Reshaping a nanobody against a Myxococcia globin

A tryptophan on one helix, with a methionine beside it, was the most distinctive feature of the binding site on this target, a globin from Myxococcia. Every structure and outcome described here was computed, and no affinity was measured.

Target sequence: MNDPTPPESPYLRLGKEEGIRRLVELFYQYMSELPEAATIRNMHAEDISPMEDKLTVFLTGWMGGPERYRERFGRVIIPAAHEPYPIGSAERDQWLLCMRHALDAVEAEPDLIEMLMPAFTQMAEMCRTIDD

Starting nanobody, numbered sequentially along its chain: EVQLVESGGGLVQPGGSLTLSCAASGSISRINIMAWYRQAPGKKRELVAGIVNDGTIRYMDSVKGRFTISRDNAKNSVYLQMNSLRAEDTAVYYCTAMAETEESGFPEPYWGQGTLVTVSS

Co-folded model of the target and the binder:
């Protein structure tokens, strides 16, 4: 089978930074609204705007867009930033659930979701602080 | 296309040691995370240890102090030094890497085929 030309990056396919920001906003809306996500929601500050911006900039670079995270927030230490919090498998799964809902809500193509979710799973697993 | 090849598994006595190695090959531009997972019969695959390109290391609690993960970025390799092995460490151990290729520019997970570690008296 001949490979086609390289596909567009997830950054482009999600609508660049604006589209990723909408994804992140929906992600946090689901975290606030879903009863199944109550544990990770309770770990977050009341004002989530700084977290939305931080995650948007991180995902933008991670998905193939401009890498502005280091310039704005310093070194990327996503797993270490979770060390003060009790993050087990339930919290990982809640994070992934919210992200899946957000991806569905922005109508991301099924093949893009299948590409992104395993990567999000490995990233989230590295953020766990509790074996369970 | 990225390929991961594990080595170093085998049969070992309780209290013994093994070193697992994994080398990633292919058109890799960056490897963001390398990690070892394991799966014992009838159990779910679980993270054993991981190392991020910024130096952050994660261990499962039951292996802390016994296992050490390390990474050689020049060789795109990850190692797991396993000391004080116990019967409960018996499993197939899988190397995984979250890697960007020159073609994709986006980190995706890749998995090795696994190497069997048996700890038996």
């Amino acid at each position: 089978m001949n490979d086609p030309t390289p596909p567009e990056s997830p950054y482009l396919r999600l609508g660049k930074e604006e589209g990723i920001r909408r994804l992140v906003e929906l992600f946090y809306q689901y975290m606030s609204e879903l009863p199944e996500a109550a544990t990770i929601r309770n770990m977050h500050a009341e004002d989530i705007s700084p977290m939305e911006d931080k995650l948007t900039v991180f995902l933008t670079g991670w998905m193939g867009g401009p890498e502005r995270y280091r310039e704005r927030f310093g070194r990327v230490i996503i797993p270490a930033a979770h060390e003060p919090y009790p993050i087990g498998s339930a919290e990982r799964d809640q994070w992934l659930l919210c992200m899946r809902h957000a991806l569905d809500a922005v109508e991301a193509e099924p093949d893009l979701i299948e590409m992104l979710m395993p990567a999000f799973t490995q990233m989230a697993e590295m953020c766990r602080t509790i074996d369970d | 296309e990225v390929q991961l090849v594990e080595s170093g598994g085998g049969l070992v006595q309780p209290g013994g040691s093994l070193t697992l190695s994994c080398a990633a090959s292919g058109s890799i531009s960056r490897i963001n995370i390398m990690a070892w997972y394991r799966q014992a019969p009838g159990k779910k695959r679980e993270l054993v240890a991981g190392i991020v390109n910024d130096g952050t290391i994660r261990y499962m609690d039951s292996v802390k102090g016994r296992f050490t993960i390390s990474r050689d970025n020049a060789k795109n390799s990850v190692y797991l030094q396993m000391n004080s092995l116990r019967a409960e460490d018996t499993a197939v151990y899988y190397c995984t890497a979250m890697a960007e290729t020159e073609e994709s520019g986006f980190p995706e997970p890749y998995w090795g085929q696994g190497t069997l570690v048996t700890v038996s008296s």

In the starting model, the nanobody's third binding loop, CDR3, laid Met98, Phe106 and Pro107 against that tryptophan, the globin's Trp62. Nanobody Arg30 formed a salt bridge with globin Glu67, while CDR2 and framework residues met the globin's C-terminal stretch. Each trial was made on, and compared with, the best design so far, called the baseline.

Trial 1 changed phenylalanine 106 to tyrosine, where the original ring touched globin Pro10, Trp62, Met63, Met115 and Leu116. Predicted binding was about the same, and the baseline stayed. Tyrosine gained Ser9 but lost Trp62 and Leu116, apparently an even exchange.

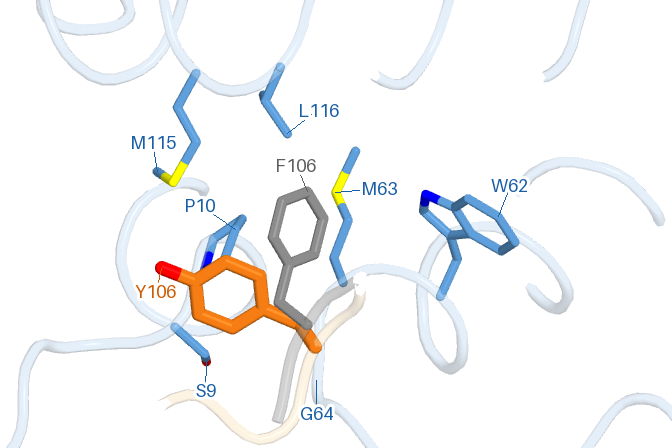
Phenylalanine 106 to tyrosine near globin Pro10, Trp62, Met63 and Met115, with the old side chain gray, the new one orange and target residues blue. Here and below, any dashes link polar atoms that lie close in one sampled model; the text goes by what most predictions agree on, which may be fewer bonds.

Trial 2 changed threonine 96 to proline in CDR3. The threonine had hydrogen-bonded to globin Gln122. The result was a far poorer predicted binder and was discarded. No reliable binding arrangement emerged, but proline lacks both the hydroxyl and a backbone amide hydrogen, so it may have removed the bond and distorted the base of the loop.

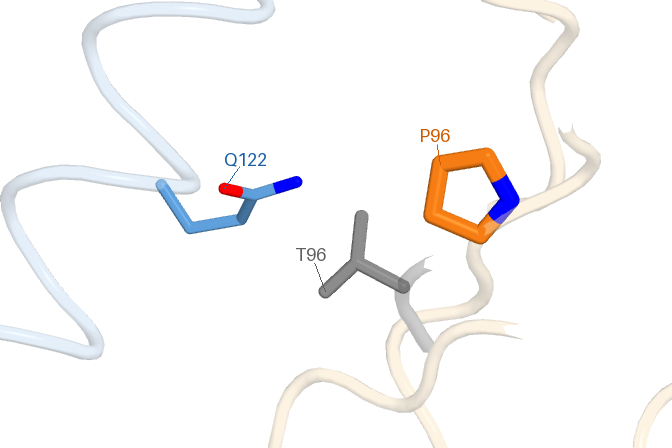
Threonine 96 to proline beside globin Gln122.

Trial 3 combined aspartate 54 to arginine in CDR2 with proline 107 to leucine in CDR3. The aspartate had grazed globin Arg75, Val76 and Ile77, and the proline had rested on Trp62. The modelled interface deteriorated sharply, and neither replacement was kept. The nanobody could not be placed with confidence. Repulsion near globin Arg75 or a loosened CDR3 could have been responsible, but their effects could not be separated.

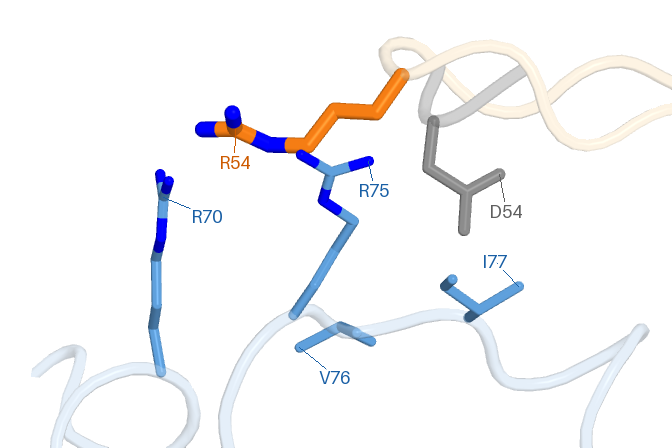
Aspartate 54 to arginine near globin Arg70, Arg75, Val76 and Ile77.

Trial 4 changed tyrosine 59 to phenylalanine, at a CDR2 position with no lasting target contact. The prediction hardly moved, so the baseline stood. Phenylalanine also stayed clear of the globin, suggesting that the hydroxyl mattered little.

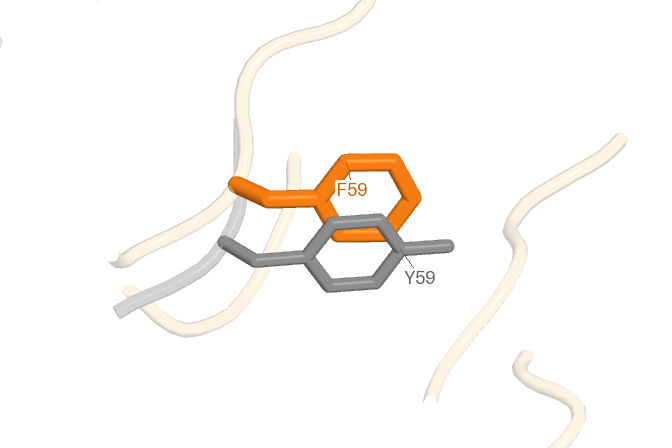
Tyrosine 59 to phenylalanine, with no globin residue near enough to show.

Trial 5 paired serine 104 to arginine with phenylalanine 106 to tryptophan, both in CDR3. The serine had no regular partner, while the phenylalanine lay among globin Pro10, Trp62, Met63, Met115 and Leu116. This was a better predicted binder and became the baseline. Arg104 touched globin Pro7, and Trp106 covered Pro7, Glu8, Ser9, Pro10 and Met63. Nanobody Glu103 and Glu108 also reached globin Pro7 and Met115, respectively, although Arg58 stopped packing against globin Arg128. Wider coverage of the N-terminal loop probably helped, but this trial alone could credit neither replacement.

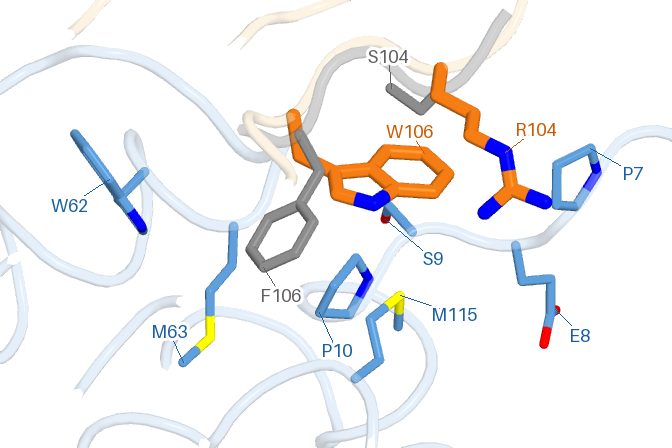
Serine 104 to arginine and phenylalanine 106 to tryptophan near globin Pro7 through Pro10 and Met63.

Trial 6 changed proline 109 to leucine, where CDR3 met globin Pro118 and Ala119. The modelled interface improved, and leucine was carried forward. It touched only Pro118, while nanobody Tyr37 gained a hydrogen bond to globin Gln122. The benefit may have been indirect, with a freer backbone letting the loop settle differently.

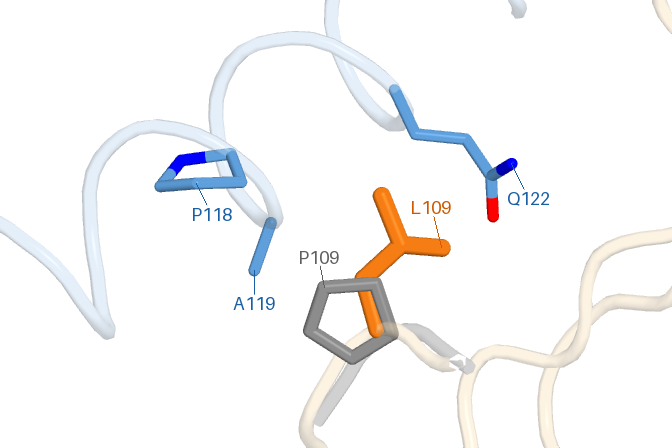
Proline 109 to leucine beside globin Pro118, Ala119 and Gln122.

Trial 7 changed tryptophan 106 to tyrosine. The tryptophan had spanned globin Pro7 through Pro10 and Met63. The variant was a poorer predicted binder, so tryptophan stayed. Tyrosine picked up Met115 but lost Pro7 and Glu8, probably because its smaller ring covered less of the loop.

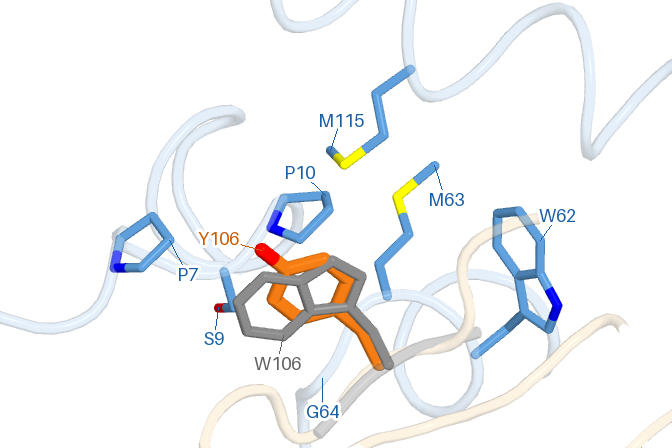
Tryptophan 106 to tyrosine near globin Pro7, Pro10, Met63 and Met115.

Trial 8 changed threonine 56 to tyrosine in CDR2. The threonine had touched globin Pro79 at the start but had no persistent contact in the current baseline. A better predicted binder resulted and became the new baseline. Tyr56 lay against globin Ile77, Pro79, Ala80 and Glu83 and hydrogen-bonded to Glu83, so its ring seemed to fill unused surface while its hydroxyl found an acceptor. Nanobody Ile33, Asp54 and Arg58 also gained interactions, though Tyr37 lost its bond to globin Gln122.

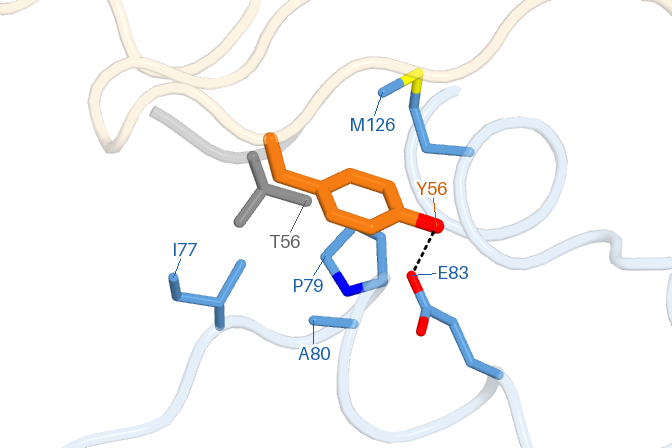
Threonine 56 to tyrosine near globin Ile77, Pro79, Ala80 and Glu83.

Trial 9 changed leucine 109 to valine. By then the leucine touched globin Pro118 and Gln122. The modelled interface was about as good as before, and leucine remained. Valine held those contacts and added Ala119, suggesting that either aliphatic side chain suited this spot.

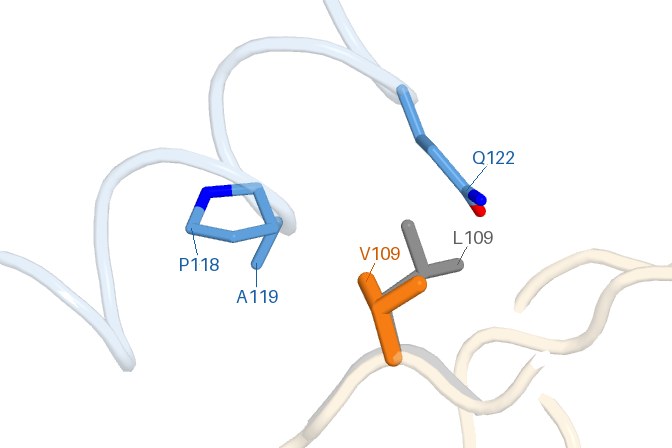
Leucine 109 to valine beside globin Pro118, Ala119 and Gln122.

Trial 10 changed arginine 58 to tryptophan in CDR2. The arginine had hydrogen-bonded to the backbone of globin Glu125 and Arg128, leaned on Met126 and Arg128, and formed a salt bridge with Asp131. The modelled interface deteriorated, and arginine was retained. Tryptophan bonded to the backbone of Met126 and Arg128, but the salt bridge vanished and nanobody Tyr56 lost hold of globin Glu83. Those losses probably outweighed any relief from separating two positive charges.

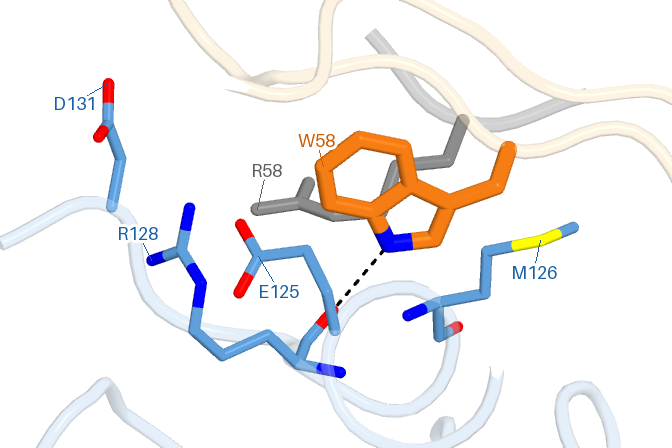
Arginine 58 to tryptophan near globin Glu125, Met126, Arg128 and Asp131.

Trial 11 joined aspartate 54 to leucine with tryptophan 106 to threonine. The aspartate had rested on globin Ile77, and the tryptophan on Pro7 through Pro10, Met63 and Gly64. The pair made a poorer predicted binder and was dropped. Leucine still touched Ile77, whereas threonine reached only Pro10. The missing ring was the likelier cause, though it was not isolated.

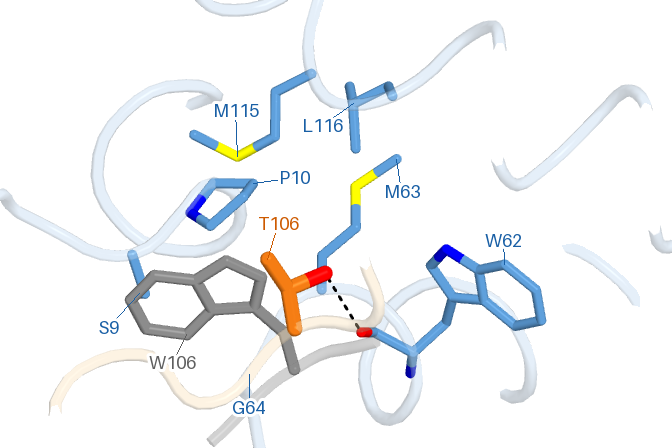
Tryptophan 106 to threonine near globin Pro10, Trp62 and Met63.

Trial 12 combined arginine 104 to proline with tryptophan 106 to tyrosine. Both original residues touched globin Pro7, with the tryptophan extending to Pro10, Met63 and Gly64. The modelled interface deteriorated, leaving the baseline in place. Proline only brushed Pro7, and tyrosine sat on Ser9, Pro10, Met63 and Met115. Since tyrosine alone had already been unfavorable, the proline's share was unclear.

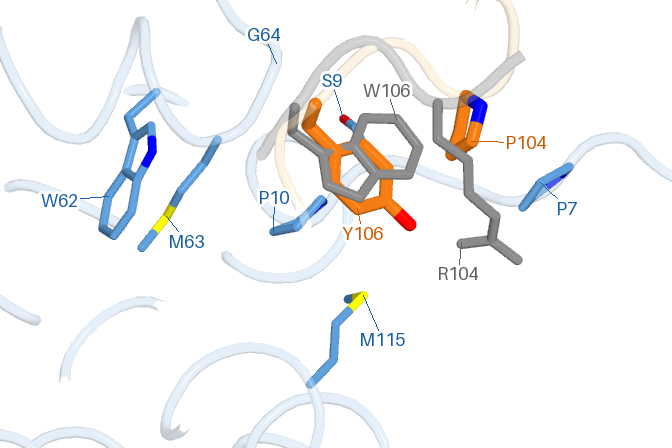
Arginine 104 to proline and tryptophan 106 to tyrosine near globin Pro7, Pro10 and Met63.

Trial 13 returned tryptophan 106 to phenylalanine, at the same patch of globin Pro7 through Pro10, Met63 and Gly64. This was a poorer predicted binder and was not kept. Phenylalanine regained Met115 but gave up Pro7, Glu8 and Gly64. Because Arg104 was still present, the comparison showed that tryptophan itself contributed, probably through its broader ring.

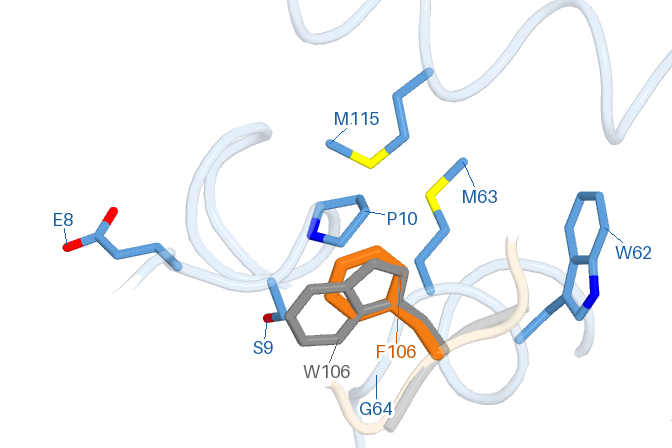
Tryptophan 106 to phenylalanine near globin Glu8, Pro10, Met63 and Met115.

Trial 14 changed glycine 105 to alanine, where CDR3 skimmed globin Gly64. Predicted binding held level, and glycine stayed. Alanine made the same faint contact, so its methyl group seemed to be tolerated without adding anything.

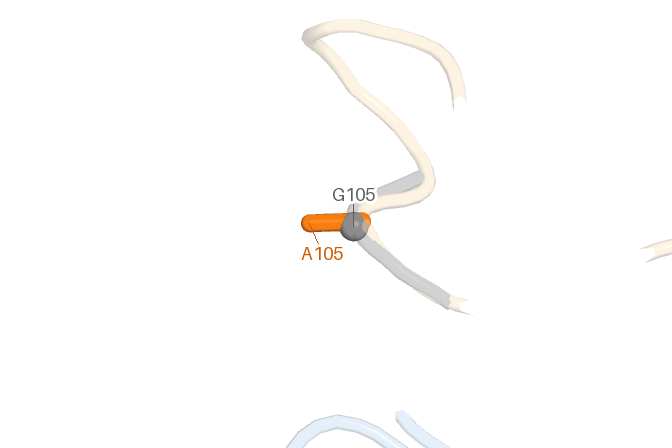
Glycine 105 to alanine, with no globin residue close enough to be drawn.

Trial 15 changed aspartate 54 to glutamate at the contact with globin Ile77. The modelled interface scarcely differed in quality, and the baseline was retained. Glutamate kept Ile77, while nanobody Arg58 lost its backbone bond to globin Glu125. The extra length apparently found no new partner.

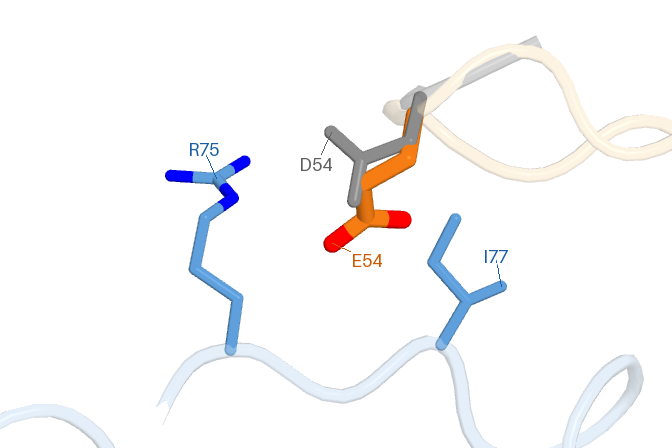
Aspartate 54 to glutamate beside globin Arg75 and Ile77.

Trial 16 changed tyrosine 56 to aspartate. The tyrosine had covered globin Ile77, Pro79 and Ala80 and bonded to Glu83. The variant was a far poorer predicted binder and was set aside. Aspartate touched only Ile77, and nanobody Ile33 and Arg58 lost interactions too. A short acid probably suited neither the nonpolar patch nor the nearby negative charge of Glu83.

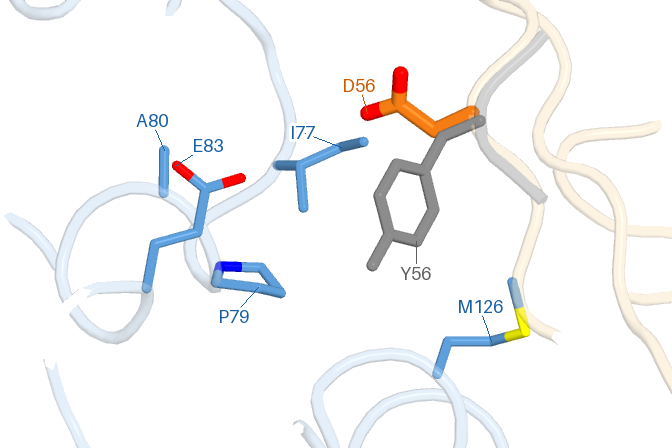
Tyrosine 56 to aspartate near globin Ile77, Pro79, Ala80 and Glu83.

The best design was therefore the baseline from trial 8, carrying Tyr56, Arg104, Trp106 and Leu109. It was a far better predicted binder than the starting nanobody, and its interface was modelled with confidence.

Final sequence: EVQLVESGGGLVQPGGSLTLSCAASGSISRINIMAWYRQAPGKKRELVAGIVNDGYIRYMDSVKGRFTISRDNAKNSVYLQMNSLRAEDTAVYYCTAMAETEERGWPELYWGQGTLVTVSS

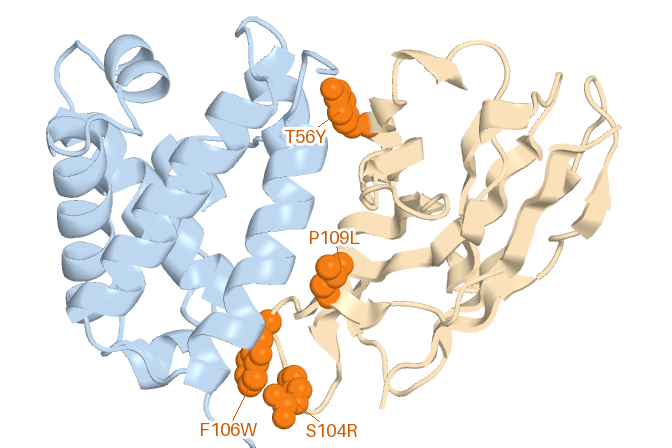
The final complex, with the globin pale blue, the nanobody pale orange and the replaced side chains as orange spheres.

The predictions favored a nanobody with two aromatic anchors: tryptophan at 106, spread across the globin's N-terminal loop and Met63, and tyrosine at 56, covering the patch around globin Pro79 and bonding to Glu83. They also favored arginine at 58 for the globin's backbone and Asp131, threonine over proline at 96 opposite Gln122, and leucine or valine at 109 against Pro118. Nanobody Met98 and Pro107 remained on globin Trp62, though neither they nor Arg104 were tested alone, and conservative replacements at 54, 59 and 105 made little difference. The choices to avoid were smaller side chains at 106, aspartate at 56, tryptophan at 58, proline at 96, and arginine at 54 together with leucine at 107.